# Substitutions in a nanobody directed at an archaeal CoA-binding protein

An arginine projects from a helix of the target, a CoA-binding protein from Candidatus Thermoplasmatota, flanked by a proline and a histidine. The binder set against this surface was a 120-residue nanobody (VHH), numbered here sequentially and not by an antibody convention.

Target sequence: MALITQPQQVRRIAREAEVVAVVGMSLNRERSSYNIADRVRGLYRMYYVNPVYAGEEVRGETILSSLREVPEHIDIVDVFRNPRHVAPIMEEAVAVGGDVVWLQPGSESPEVIDAYRDKIDIIAHACLGVVVAGLS

Starting nanobody: QVQLQESGGGLVQPGGSLRLSCAASGLTSSNVDWSWYRQAPGKERELVATTFAKDGSTQYADSVKGRFTISRDNAKNTVSLQMNSLKPEDTAVYYCNLEILEKRRDGDYWGQGTQVTVSS

The two are predicted to dock like this:
Amino acid sequence: MALITQPQQVRRIAREAEVVAVVGMSLNRERSSYNIADRVRGLYRMYYVNPVYAGEEVRGETILSSLREVPEHIDIVDVFRNPRHVAPIMEEAVAVGGDVVWLQPGSESPEVIDAYRDKIDIIAHACLGVVVAGLS
Amino acid sequence: QVQLQESGGGLVQPGGSLRLSCAASGLTSSNVDWSWYRQAPGKERELVATTFAKDGSTQYADSVKGRFTISRDNAKNTVSLQMNSLKPEDTAVYYCNLEILEKRRDGDYWGQGTQVTVSS
Repeated sequence: MALITQPQQVRRIAREAEVVAVVGMSLNRERSSYNIADRVRGLYRMYYVNPVYAGEEVRGETILSSLREVPEHIDIVDVFRNPRHVAPIMEEAVAVGGDVVWLQPGSESPEVIDAYRDKIDIIAHACLGVVVAGLS
Repeated sequence: QVQLQESGGGLVQPGGSLRLSCAASGLTSSNVDWSWYRQAPGKERELVATTFAKDGSTQYADSVKGRFTISRDNAKNTVSLQMNSLKPEDTAVYYCNLEILEKRRDGDYWGQGTQVTVSS
């Protein structure tokens, strides 16, 4: 378990992933979670998690209240939350056995990264949408 | 559009006090959480204190507990941070953060930051 920083490893994870769970999915169209999820959804089997929006739909999919409700293995837990909300998300990701947590820009916390880097693989300081756009 | 403006930073000697303030313009809801973050040179931004809309409770980083007090004024759309017993390690740029919790209007807003320098 590690903080993954090598660009080729980051690209490989994005290329090989099949299931992505977006945590912090917002229906406010001005938010990054909405726009990045839209950009990548054709490449992955998508799940959307946000307790605030639980039960509402996005693109025909019901928004879930937690990662524990995702019915299959998660390759990437894609996090769009203020840093103060991220530790509980890390606990859920570890508990459900997600492969990697991808902390989108603005979600990073050195304290949370240090606390969880030995428990689950972490990508930080990168945007999944940008990485995916660079794959050929 | 919500805009945040911090004030109250400055230079102070160890053991001194400062009071930071942050005002929101364009804010139409009191269902908001306010936080203060700080970023020291060469370090990543860290959470200092939060005040929650739901129950008015507060949380503090261990490094500032007992020395700093966060407070909010919903009528004025402001948050303040009273910083007592300041230490050189409190030197940082302090950022105001506001989260709007309402569906469809949820948002996460940051101020420009105010410098606090604690030096003898």

All structures were modelled, and every effect on binding is a prediction drawn from them, not a measurement.

In the starting complex, that arginine, R84, formed salt bridges with the binder's D33 and E99 and lay against its T50. The target's N82 was hydrogen-bonded to the binder's Y37, N97 and D108. Further along CDR3, K103, R104 and D106 met a patch of the target made up of S26, L27, N28, R31, V52, Y53 and E56. Each step made a substitution in the running best, initially the starting nanobody, and was judged against it.

## 1. D33N

The predicted effect of D33N, in CDR1, was negative. The aspartate had rested against the target's R84 and paired with its charge, whereas the asparagine variant could not be placed reliably on the target. Since asparagine is similar in size but neutral, the missing charge was the likely cause.

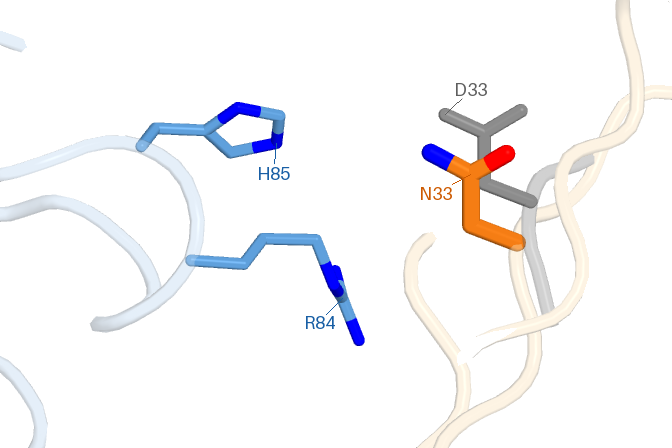
The D33N substitution near the target's R84 and H85, with the old side chain in gray, the new one in orange and target residues in blue. Dashes in these pictures mark polar contacts in a single prediction; the text counts only contacts that most of the models share.

## 2. R104G

With R104G in CDR3, the nanobody was less likely to bind, by the model. The arginine had lain against the target's L27, formed a salt bridge with E56 and hydrogen-bonded through its backbone to Y53. The glycine variant had no dependable binding geometry, plausibly because it lacked a side chain to reach E56.

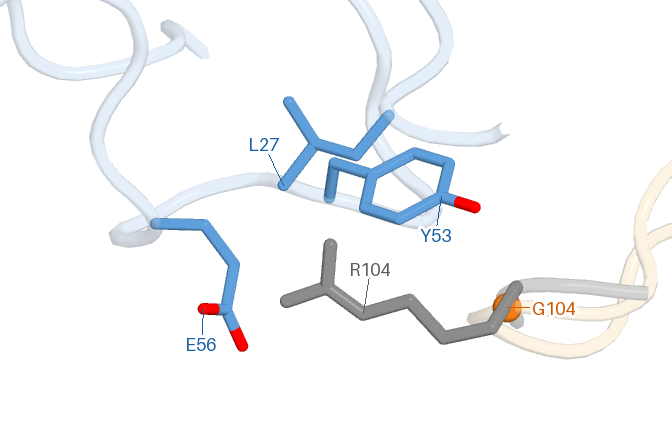
R104G, shown with L27, Y53 and E56 of the target.

## 3. S35G

S35G, in CDR1, had a strongly positive predicted effect and became the running best. Serine and glycine alike only grazed the target's R84, so the changes lay around them. The binder's L47 and F52 now pressed against R84 and T50 gained a hydrogen bond to it, although D33 lost its salt bridge and K103 its hydrogen bond to the backbone of the target's V52. Removing the serine side chain may have let the arginine settle more snugly among these neighbours.

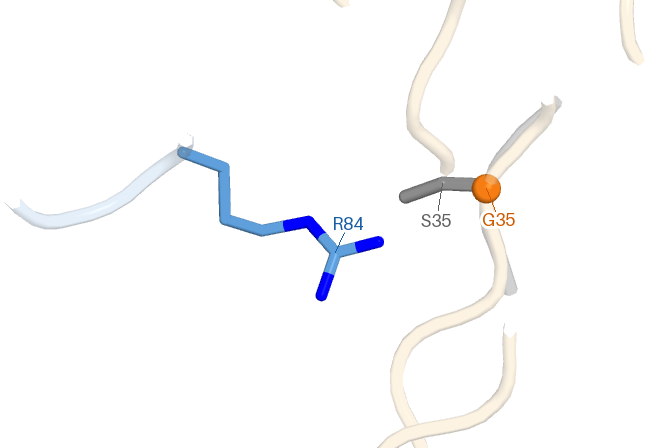
S35G beside the target's R84.

## 4. D33R

D33R made the nanobody much less likely to bind, by the model. Although the aspartate now made only marginal contact with the target's R84 and H85, the arginine variant yielded no trustworthy complex. A long, positive side chain was probably repelled by R84 and may also have crowded it.

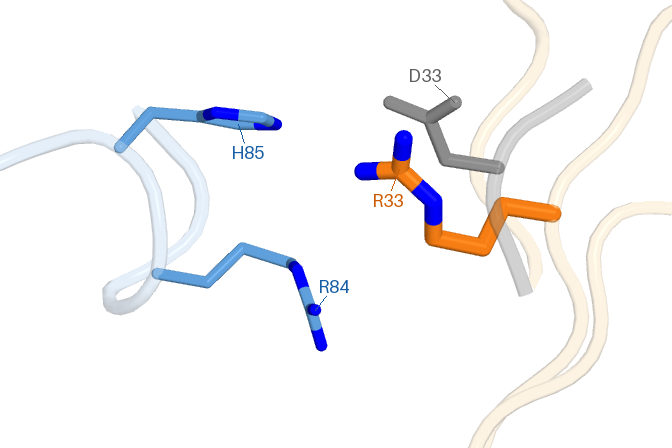
D33R with the target residues R84 and H85.

## 5. R104I

For R104I, the predicted effect was strongly negative. Isoleucine preserved the contact with the target's L27 and the backbone hydrogen bond to Y53, but the salt bridge to E56 was gone. This suggested that hydrophobic contact could not make up for a lost polar link to the glutamate.

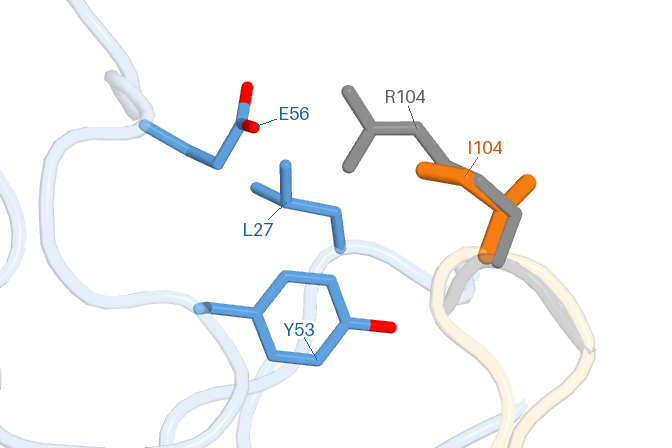
R104I among the target's L27, Y53 and E56.

## 6. F52L

F52L, in CDR2, left the predicted likelihood of binding essentially unchanged and was not retained. Phenylalanine had leaned on the target's R84, which the smaller leucine scarcely reached, and the binder's T50 also lost its close packing there. The aromatic ring therefore appeared dispensable at this stage.

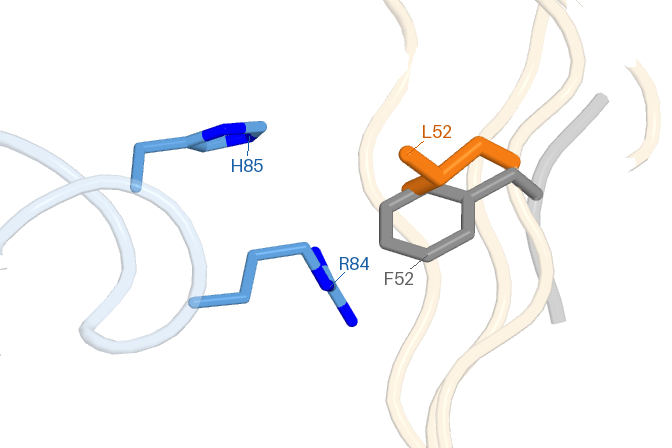
F52L next to R84 and H85 of the target.

## 7. T50V

The model judged the nanobody less likely to bind with T50V in CDR2. Valine, which has a methyl group in place of threonine's hydroxyl, still lay against the target's R84 but could not hydrogen-bond to it. The binder's L47 and F52 lost their packing with R84, while D33 regained its salt bridge. The hydroxyl may have held the arginine in the arrangement that arose with G35.

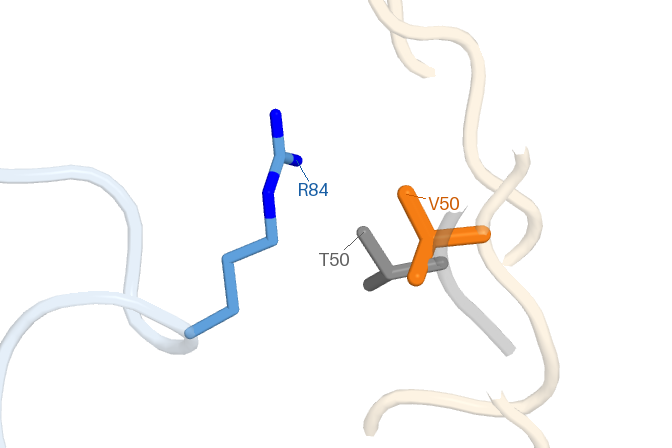
T50V and the target's R84.

## 8. R104P

R104P had a markedly negative predicted effect. The arginine's interactions with the target's L27, Y53 and E56 gave way to glancing contact with N28 and Y53. The binder's K103 also drew away from V52 and its E44 from P110, although D33 gained a hydrogen bond to H85. Proline offers E56 no partner, lacks a backbone NH and restricts the chain, so it probably disturbed the loop as well.

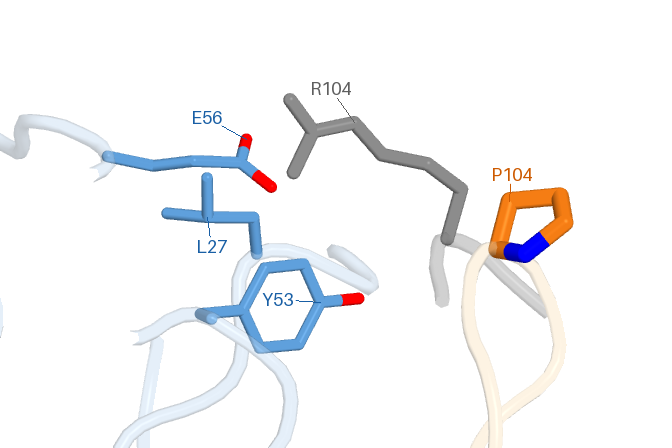
R104P, drawn with the target's L27, Y53 and E56.

## 9. N97E

The predicted effect of N97E, at the base of CDR3, was positive, and it joined S35G in the running best. Asparagine had hydrogen-bonded to the target's N82 and R84; glutamate kept the bond to N82 and formed a salt bridge with R84. Elsewhere, the binder's D33 closed up against R84, and the target's R31 gained a backbone hydrogen bond with D106 and a salt bridge with D108. Charge pairing with R84 was the most direct explanation, though these other gains may have contributed.

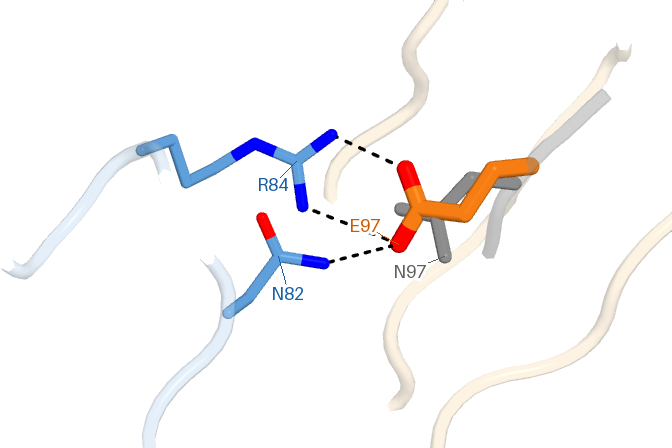
N97E facing N82 and R84 of the target.

## 10. E99G

E99G, in CDR3, left the nanobody far less likely to bind, by the model. The glutamate had formed salt bridges with the target's R81 and R84 and a hydrogen bond with H85, whereas glycine merely brushed R84. The binder shifted on the target, and its D108 lost the salt bridge to R31. E99 thus seemed to help fix the orientation of the whole nanobody.

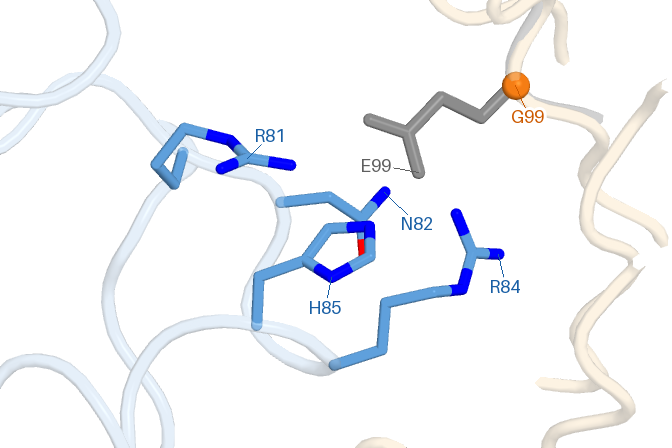
E99G with the target's R81, N82, R84 and H85.

## 11. R105N

The predicted effect of R105N, in CDR3, was neutral, so the running best stood. Both residues only skimmed the target's N28. Unlike its neighbour at position 104, this arginine apparently contributed little to the interface.

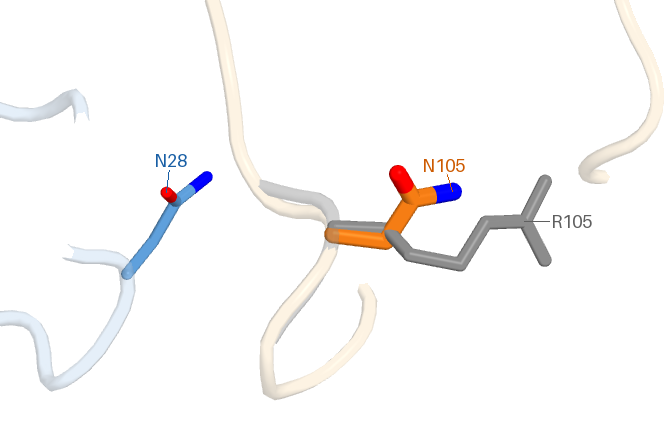
R105N near the target's N28.

## 12. E97L

With E97L, the predicted effect was sharply negative. The glutamate had linked the target's N82 and R84 through a hydrogen bond and a salt bridge, and the model found no convincing placement for the leucine variant. Leucine can form neither interaction, which fits a position where a neutral amide served, a carboxylate did better and a hydrocarbon fared poorly.

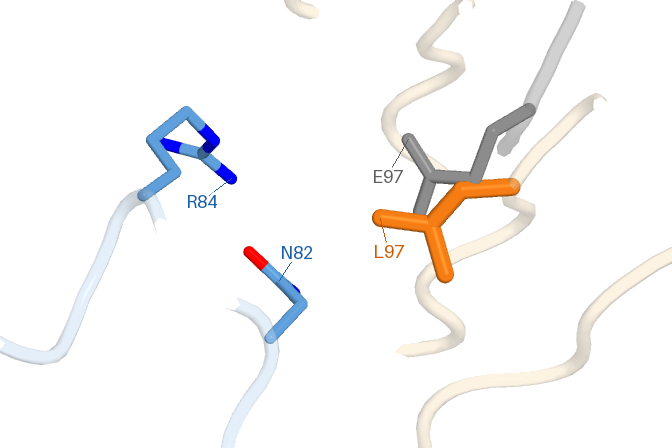
E97L beside the target residues N82 and R84.

## 13. R104Y

By the model, R104Y left the nanobody about as likely to bind as before, and arginine was kept. Tyrosine maintained the contact with the target's L27 and the backbone bond to Y53, added packing against Y53, and replaced the salt bridge to E56 with a hydrogen bond. Set beside glycine, isoleucine and proline, this implied that the position needed a long side chain with a hydrogen-bond donor for E56, though not necessarily a charge.

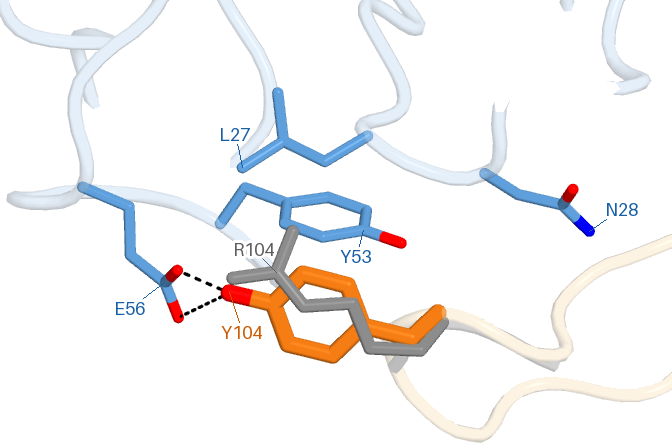
R104Y with L27, N28, Y53 and E56 of the target.

## 14. D33E

D33E made the nanobody more likely to bind, by the model, and was added to the running best. Like aspartate, glutamate lay against the target's R84, but its extra methylene group let it also hydrogen-bond to H85. The binder's W34 gained a backbone hydrogen bond to R84 and its F52 came against H85, while E99 gave up its bond to H85 and E44 its packing with H125. Given the results for asparagine and arginine, the benefit probably came from greater reach with the negative charge intact.

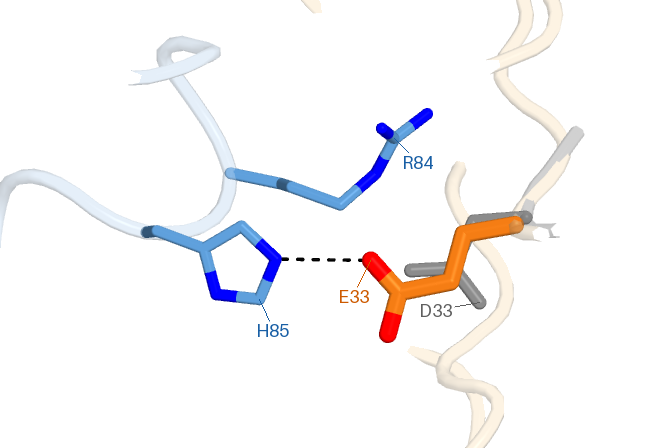
D33E alongside the target's R84 and H85.

## 15. E99I

E99I produced a large negative predicted effect. The glutamate had still bridged the target's R81 and R84, and with isoleucine the modelled complex became uncertain. Since neither glycine nor a bulky hydrophobic residue could stand in, the carboxylate was probably what mattered.

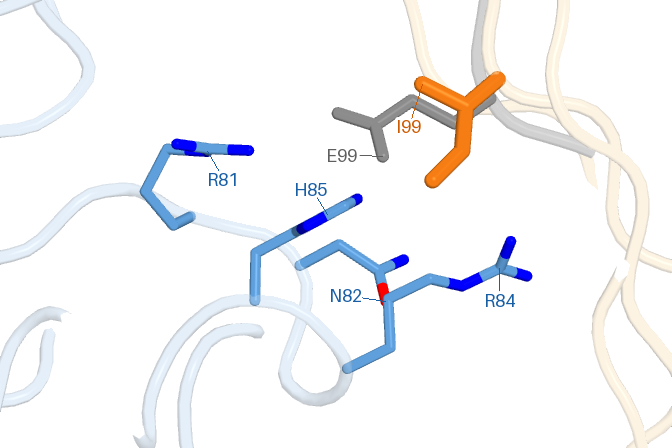
E99I, shown with the target's R81, N82, R84 and H85.

## 16. W34T

The nanobody carrying W34T, in CDR1, was less likely to bind, by the model. Tryptophan had hydrogen-bonded to the target's R84 through its backbone, while threonine made only slight contact. The binder's F52 left H85, and new contacts of E44, E99 and D106 with the target's H125, H85 and Y53, respectively, did not compensate. Tryptophan may have acted indirectly, by holding the CDR1 backbone in place.

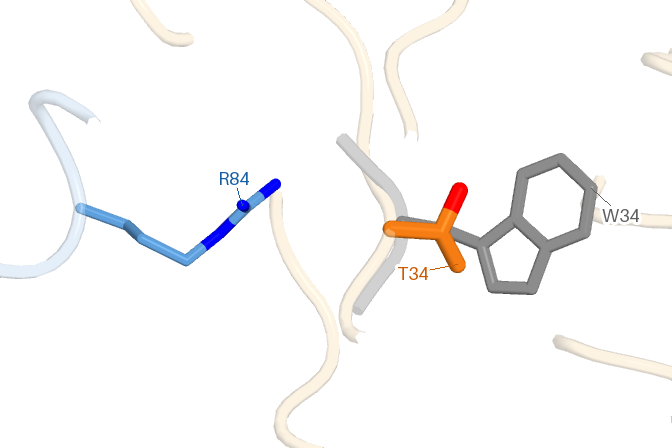
W34T next to the target's R84.

## What the predictions favor

The best design overall came from step 14 and carried D33E/S35G/N97E. Its interface was modelled with confidence, and it was predicted to be far more likely to bind than the starting nanobody.

Final nanobody: QVQLQESGGGLVQPGGSLRLSCAASGLTSSNVEWGWYRQAPGKERELVATTFAKDGSTQYADSVKGRFTISRDNAKNTVSLQMNSLKPEDTAVYYCELEILEKRRDGDYWGQGTQVTVSS

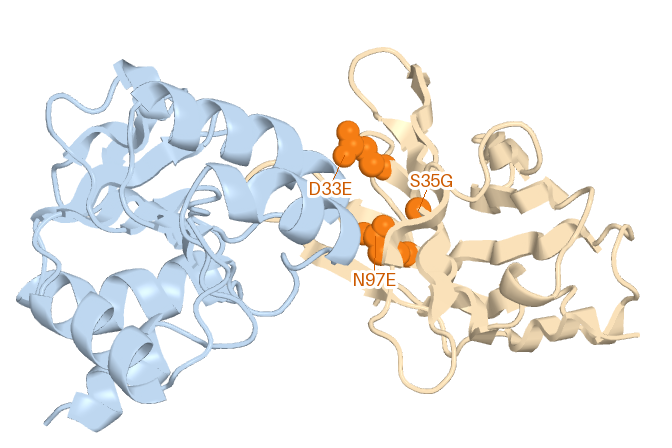
The whole final complex, with the target in pale blue, the binder in pale orange and side chains that differ from the start as orange spheres.

Above all, the predictions favored an acidic, close-fitting surround for the target's R84. Glutamates at binder positions 97 and 99 paired with it while also reaching N82 and R81, respectively, and a glutamate at 33 lay against it and bonded to H85. Glycine at 35 appeared to make room, the hydroxyl of T50 supplied a hydrogen bond, and tryptophan was preferred to threonine at 34.

At the patch around the target's L27, Y53 and E56, the model favored a long side chain at binder position 104 able to donate a hydrogen bond to E56, with arginine and tyrosine serving about equally. K103, D106 and D108 also made polar contacts but were never varied, while positions 52 and 105 tolerated leucine and asparagine, respectively.

The predictions argued against a neutral amide or positive charge at 33, loss of the hydroxyl at 50, hydrophobic residues at 97 or 99, glycine at 99, and any side chain at 104 that leaves the target's E56 without its polar link to that position.